# Substitutions in a nanobody against an NtrC family response regulator

The target is a DNA-binding NtrC family response regulator from Amaricoccus, possibly a single domain of it.

Target sequence: MKTSLTSLEDILLLEDDALISLDTEDMLLSLGAGRVHVAHSLDEAEGIIARQKLDAAVLDLVIGAARSEDLARRLVEQSMPVIFASGYGDVGAIAEGLEHVPTVRKPYSAQALEAALAAAFSGYKMN

Starting nanobody, numbered sequentially along the chain: DVQLVESGGGLVQPGGSLRLSCAASESIFSLKVMAWYRQGPGEQRELVAVIFSLGATNYADSVKGRFTISRDNAKNMVYLLMSNLRPEDTAVYYCNRLGREPWGQGTQVTVSS

Predicted structure:
Amino acid sequence: MKTSLTSLEDILLLEDDALISLDTEDMLLSLGAGRVHVAHSLDEAEGIIARQKLDAAVLDLVIGAARSEDLARRLVEQSMPVIFASGYGDVGAIAEGLEHVPTVRKPYSAQALEAALAAAFSGYKMN
Amino acid sequence: DVQLVESGGGLVQPGGSLRLSCAASESIFSLKVMAWYRQGPGEQRELVAVIFSLGATNYADSVKGRFTISRDNAKNMVYLLMSNLRPEDTAVYYCNRLGREPWGQGTQVTVSS
């Protein structure tokens, strides 16, 4: 069943650093998120996705030794708003089909995160 | 509970303009992200425009360039300025905290000659 994403109630945050994830969670809540589901690894993110309807995702581009692009592609194909967070050394070619995904460079401000979230929204219909 | 009251709708000719207003019962800072949705006859409710607390905005493709969302934190108000209205803009318009309950009753906009 295809789900239309029209809210900011449940956001997936993929970030392996516990302190960064706490700071980013607080920032997302202050920007309007209803609830933030924090994953510290791709495996945790998959578990959350399997159990929880999500409205948007903020994905660390490089998490540990892995990249999040395969996960991002699946979420984008489901019409979920996605943004990437990247570190300075993470500058690489963005995977095909993800060129439109907004990216914020770490460290990012609330303004930059808000702008990325706004850009990630597209016209959706509510069920 | 947040109470949202939409107003400013009405009957307008094609090409006309309207400004919709949304009064919120809580401080607009506590509302953070606000949006306008619309629902036409027999259609699903759709997102029209969104505005975040720091001013970032986005619009549905069908209204870009014609509609402008804005907020006035001092007055605890959110607005939708609609210009160059078309018959397909006919709908009940709702303001909302980006899909969160509760919804207001909305305000009817009818565009017809």

All structures and binding outcomes here are computational predictions, not assay results.

## p.Leu54Ala

The predicted effect of p.Leu54Ala is much weaker binding. In CDR2, Leu54 nestles against the target's Leu31, Ala110, Gln111 and Glu114, its backbone hydrogen-bonding to Glu114. Alanine gives no reliable pose, suggesting that the leucine is an anchor.

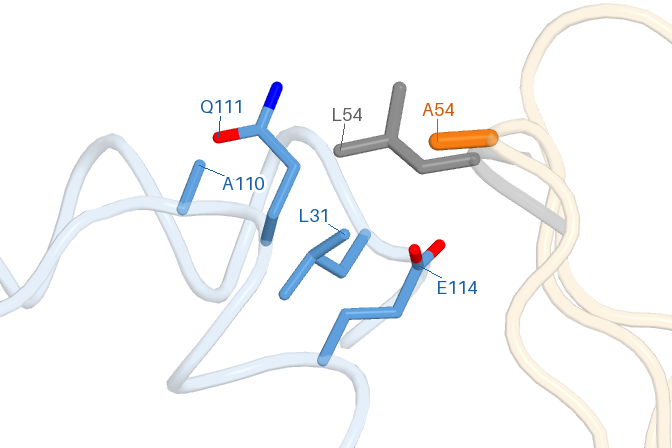
The p.Leu54Ala site, with the old side chain gray, the new one orange, and target Leu31, Ala110, Gln111 and Glu114 blue. Dashes in these pictures mark polar contacts in a single prediction; a bond that most other predictions lack is treated as absent in the text.

## p.Ser53Asn

Should the binder carry p.Ser53Asn, its predicted affinity holds roughly steady. Both residues bond to target Glu114 through the CDR2 backbone, and the amide adds no contact. Ser53 stays.

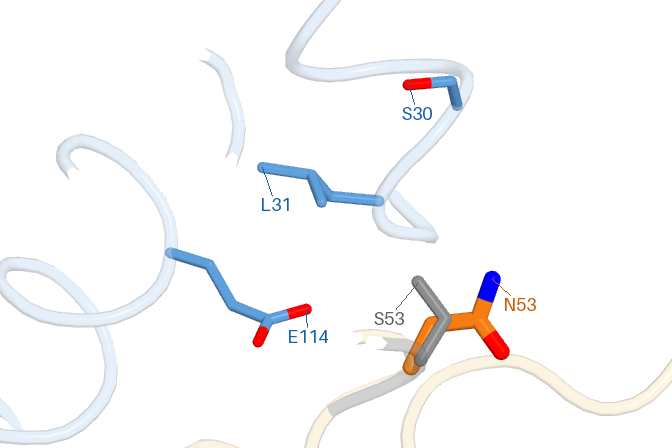
The p.Ser53Asn site beside target Ser30, Leu31 and Glu114.

## p.Ser53Val

Applying p.Ser53Val yields a tighter predicted binder. Valine keeps the backbone bond to Glu114 and adds packing against target Leu31. That hydrophobic contact seems to outweigh a lost hydrogen bond between binder Lys32 and the backbone of target Leu29. This becomes the running best.

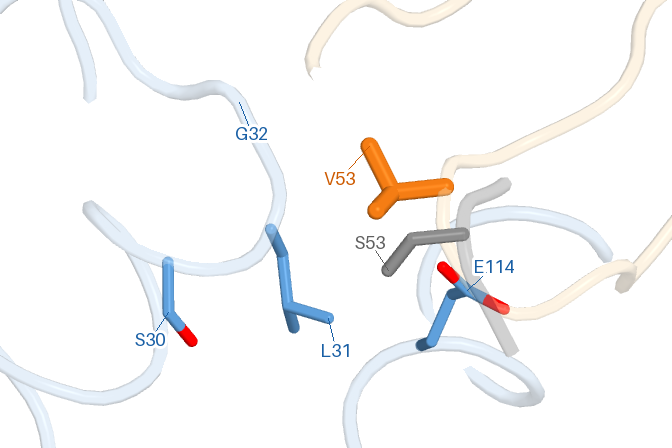
The p.Ser53Val site beside target Ser30, Leu31, Gly32 and Glu114.

## p.Val53Phe + p.Arg100Lys

Put simply, p.Val53Phe + p.Arg100Lys makes the modelled binder stick less tightly. Phe53 retains the backbone bond but loses target Leu31. In CDR3, Lys100 preserves arginine's salt bridge to target Glu9 without its packing, while binder Trp103 picks up target Leu5. Either substitution could be responsible, and neither is kept.

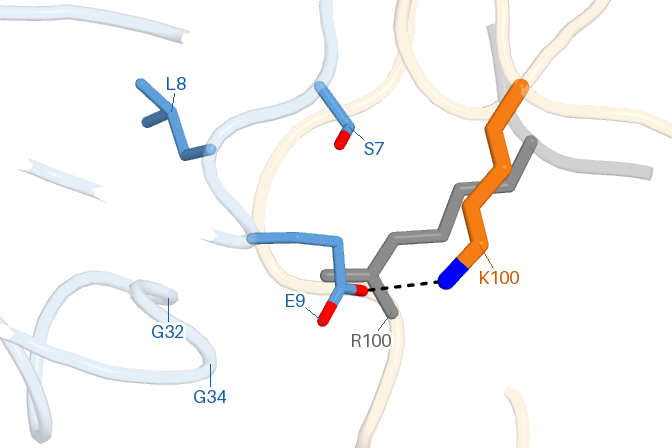
The p.Arg100Lys site beside target Ser7, Leu8, Glu9, Gly32 and Gly34.

## p.Ala56Lys

For p.Ala56Lys, predicted binding is far lower. Ala56 in CDR2 lies against target Glu114 and bonds to it through the backbone. Lysine might complement that acid, yet no dependable pose emerges; perhaps it is too long to sit so near the helix. Ala56 stays.

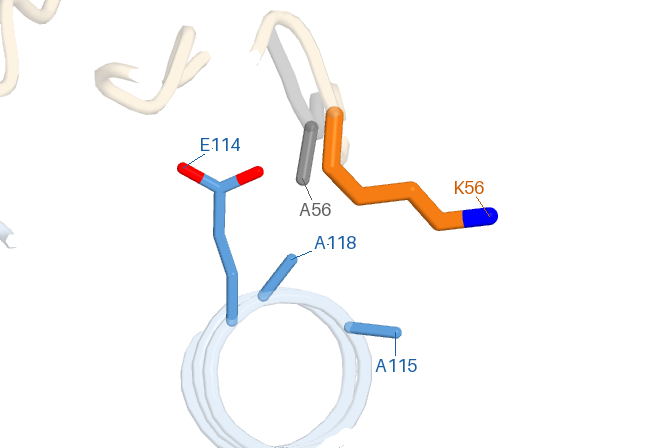
The p.Ala56Lys site beside target Glu114, Ala115 and Ala118.

## p.Leu54Val

With p.Leu54Val, binding is predicted to get much weaker, and the complex cannot be modelled with confidence. Valine is hydrophobic but shorter, and probably cannot span the patch from target Leu31 to Gln111 as leucine does. Leu54 stays.

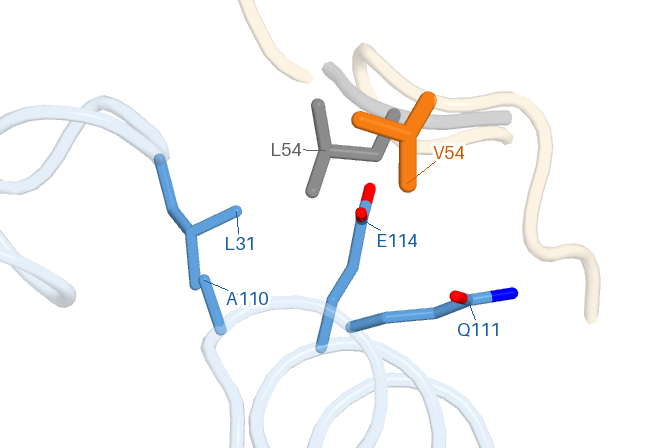
The p.Leu54Val site beside target Leu31, Ala110, Gln111 and Glu114.

## p.Leu98Met

If the binder carries p.Leu98Met, its affinity is expected to stay about level. Leu98 in CDR3 rests on target Thr6, Ser7 and Phe121; methionine keeps the latter two. Binder Tyr37 gains a hydrogen bond to the Thr6 backbone, and Trp103 meets target Leu5. A similarly sized hydrophobe apparently serves equally well, and the running best stands.

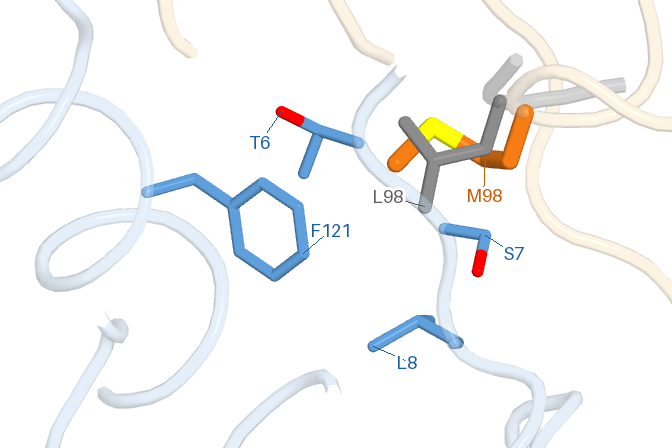
The p.Leu98Met site beside target Thr6, Ser7, Leu8 and Phe121.

## p.Asn58Leu

Introducing p.Asn58Leu yields a tighter binder in the model. This CDR2 position trades a hydrogen bond to the backbone of target Ala118 for packing on Phe121 and Ser122. The pose also shifts: binder Leu47 and Leu98 reach target Leu5, Phe52 leaves target Leu117 and Phe121, and Leu98 also leaves Phe121. The gain may reflect both the nonpolar side chain and the reseating. This is the new running best.

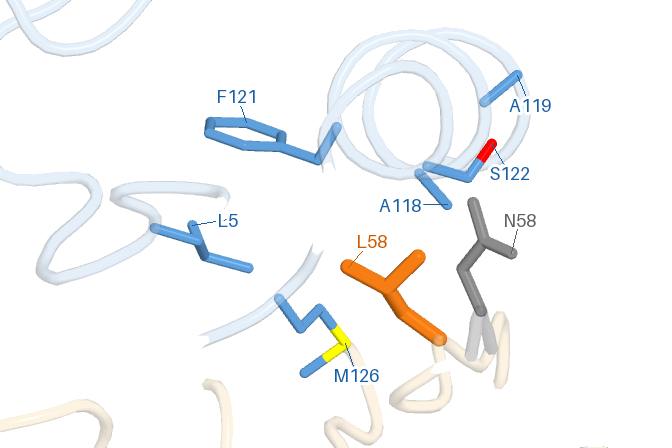
The p.Asn58Leu site beside target Leu5, Ala118, Ala119, Phe121, Ser122 and Met126.

## p.Leu31Gly + p.Ala56Asn

Together, p.Leu31Gly + p.Ala56Asn are predicted to make the binder stick more tightly. The binder's own Leu31, in CDR1, only grazes target Gly32, and glycine likewise just brushes target residues 30 to 32. Asn56 keeps alanine's contacts, adds a side-chain hydrogen bond to Glu114, and extends the packing to target Ala115 and Ala118. Binder Arg100 also gains packing on target Glu9. A compact amide plausibly suits this acidic helix face, but the substitutions cannot be credited separately. Both are carried forward.

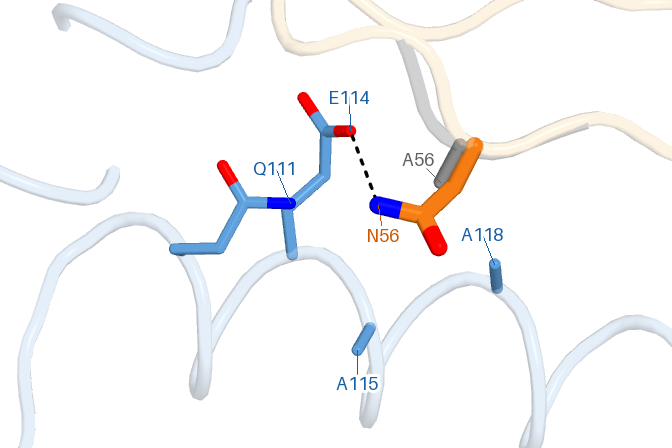
The p.Ala56Asn site beside target Gln111, Glu114, Ala115 and Ala118.

## p.Arg100Gly

For p.Arg100Gly, computed binding is higher. Arg100 hydrogen-bonds to target Ser7 and both packs and forms a salt bridge with Glu9, whereas glycine makes no persistent contact. Those losses do not explain the gain. Glycine may relax CDR3, and binder Arg97 pairs with Glu9 in this design, which becomes the running best.

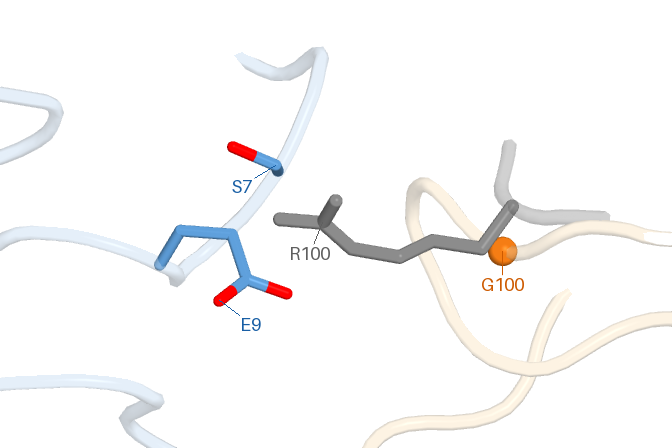
The p.Arg100Gly site beside target Ser7 and Glu9.

## p.Leu98Thr

The expected result of p.Leu98Thr is weaker binding. Leu98 now lies against target Leu5 and Ser7, while threonine reaches only Thr6, which binder Val50 also picks up. Given that methionine is tolerated, this loop seems to prefer a longer nonpolar side chain. Leu98 stays.

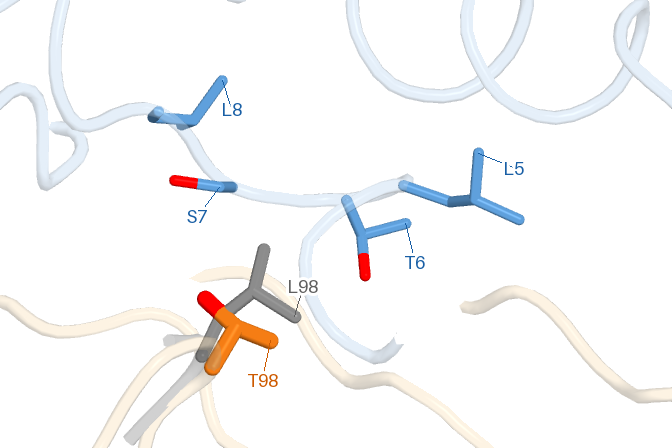
The p.Leu98Thr site beside target Leu5, Thr6, Ser7 and Leu8.

## p.Leu54Ile

Should the binder carry p.Leu54Ile, its predicted affinity falls sharply. Isoleucine holds on to target Gln111 and Glu114, backbone bond included, but loses Leu31 and Ala110. With volume unchanged, shape is the likely cause: leucine branches farther out and offers a reach that alanine, valine and isoleucine do not match. Leu54 stays.

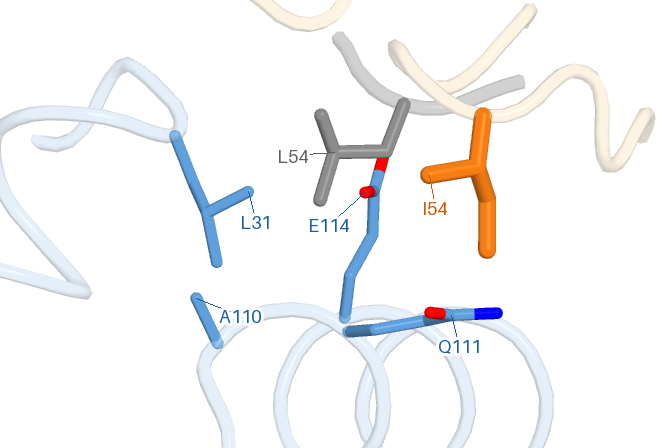
The p.Leu54Ile site beside target Leu31, Ala110, Gln111 and Glu114.

## p.Leu58Asp

Applied to this binder, p.Leu58Asp yields looser predicted binding. Leucine here packs against target Ser122. Aspartate keeps that contact, adds a hydrogen bond to it and reaches Met126, while binder Phe52 regains target Leu117. The extra contacts may not repay the cost of stripping water from a carboxylate. Leu58 stays.

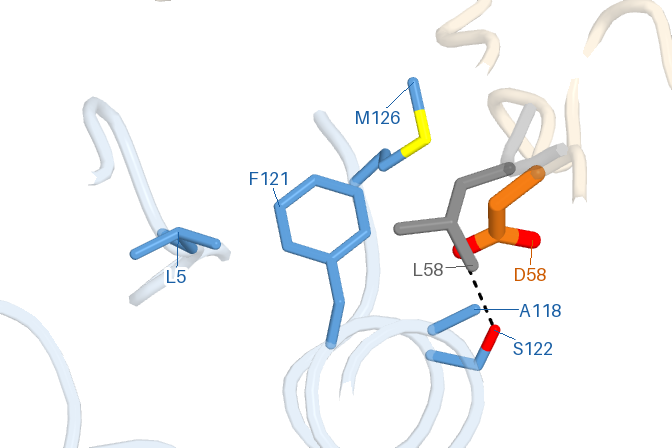
The p.Leu58Asp site beside target Leu5, Ala118, Phe121, Ser122 and Met126.

## p.Phe52His

Put simply, p.Phe52His makes the modelled binder stick far less tightly. Phe52 in CDR2 covers target Glu114 and Ala118, and histidine leaves no credible pose. Its smaller, more polar ring is probably a poor substitute on this helix face. Phe52 stays.

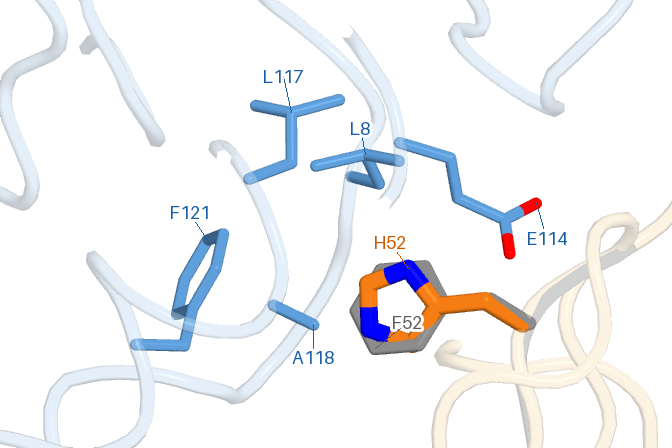
The p.Phe52His variant laid onto the earlier pose, beside target Leu8, Glu114, Leu117, Ala118 and Phe121.

## p.Gly55Pro + p.Gly99Asn

For p.Gly55Pro + p.Gly99Asn, predicted binding is much lower, with no reliable pose. Gly55 in CDR2 bonds to target Glu114 through its backbone, while Gly99 in CDR3 just skims target Thr6. Proline lacks an amide hydrogen and restricts the turn, making it the natural suspect, though asparagine may contribute. Both glycines stay.

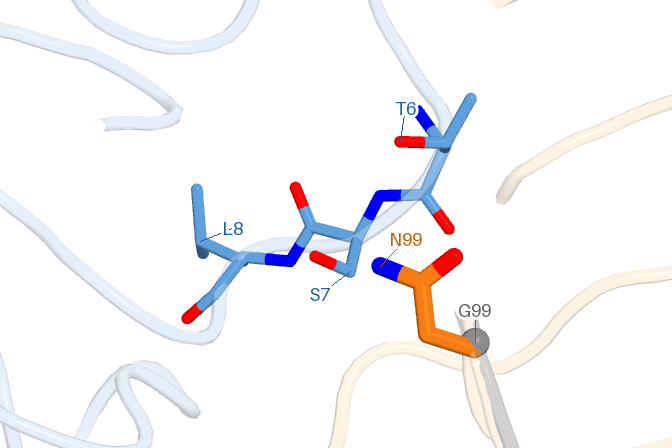
The p.Gly99Asn site, with the variant laid onto the earlier pose, beside target Thr6, Ser7 and Leu8.

## p.Phe52Ile

With p.Phe52Ile, computed binding gets far weaker. Phenylalanine's packing on target Glu114 and Ala118 again gives way to an uncertain pose. Taken with histidine, this suggests a need for a side chain that is both broad and nonpolar. Phe52 stays.

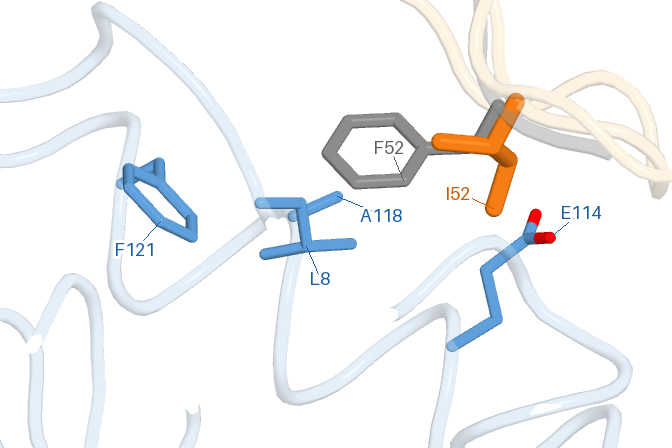
The p.Phe52Ile variant laid onto the earlier pose, beside target Leu8, Glu114, Ala118 and Phe121.

## p.Val50Tyr

If the binder carries p.Val50Tyr, its affinity is expected to fall. Val50 in CDR2 touches target Leu5 and Met126, but tyrosine retains only Met126. The ring may be too bulky to settle against both. Val50 stays.

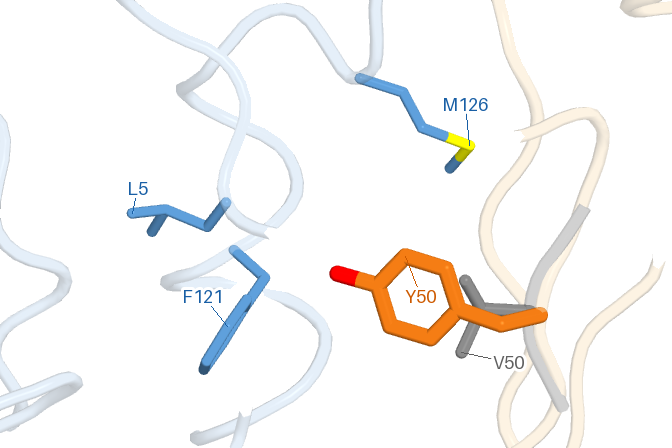
The p.Val50Tyr site beside target Leu5, Phe121 and Met126.

## The overall best design

The best design carries p.Leu31Gly + p.Ser53Val + p.Ala56Asn + p.Asn58Leu + p.Arg100Gly. It is predicted to bind far better than the starting nanobody, with a confidently modelled interface.

Its sequence: DVQLVESGGGLVQPGGSLRLSCAASESIFSGKVMAWYRQGPGEQRELVAVIFVLGNTLYADSVKGRFTISRDNAKNMVYLLMSNLRPEDTAVYYCNRLGGEPWGQGTQVTVSS

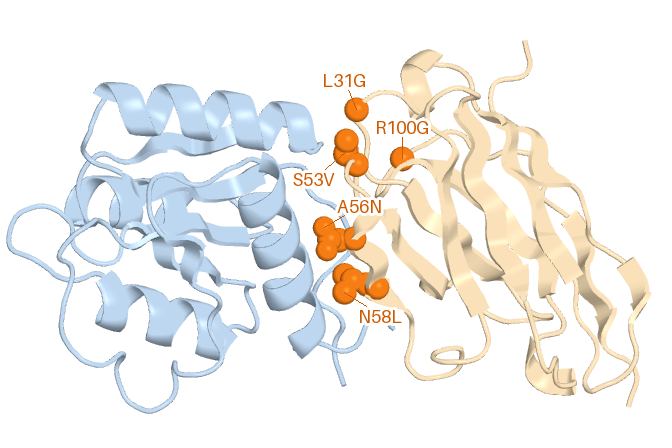
The final complex, with the target pale blue, the binder pale orange, and side chains that differ from the start as orange spheres.

## What this target wants from a binder

The predictions favor a CDR2 whose backbone, from residues 53 to 56, hydrogen-bonds to target Glu114. Around it, they favor Leu54 against target Leu31, Ala110 and Gln111, the broad ring of Phe52 over Ala118, and a compact hydrophobe, Val53, on target Leu31. Asn56 fits the same helix, though its benefit is seen only alongside binder Gly31.

Farther out, the models prefer nonpolar side chains of moderate size: Leu58 on target Ser122, Val50 between target Leu5 and Met126, and leucine or methionine at 98 near target Ser7. Binder Leu47 also rests on Met126 and Arg97 pairs with target Glu9, though neither is varied. At 100, glycine is preferred to arginine.

The predictions most strongly disfavor the replacements tried for Leu54 and Phe52, lysine at 56, and the pairing of Pro55 with Asn99. They also argue against tyrosine at 50, aspartate at 58, threonine at 98, and Phe53 combined with Lys100.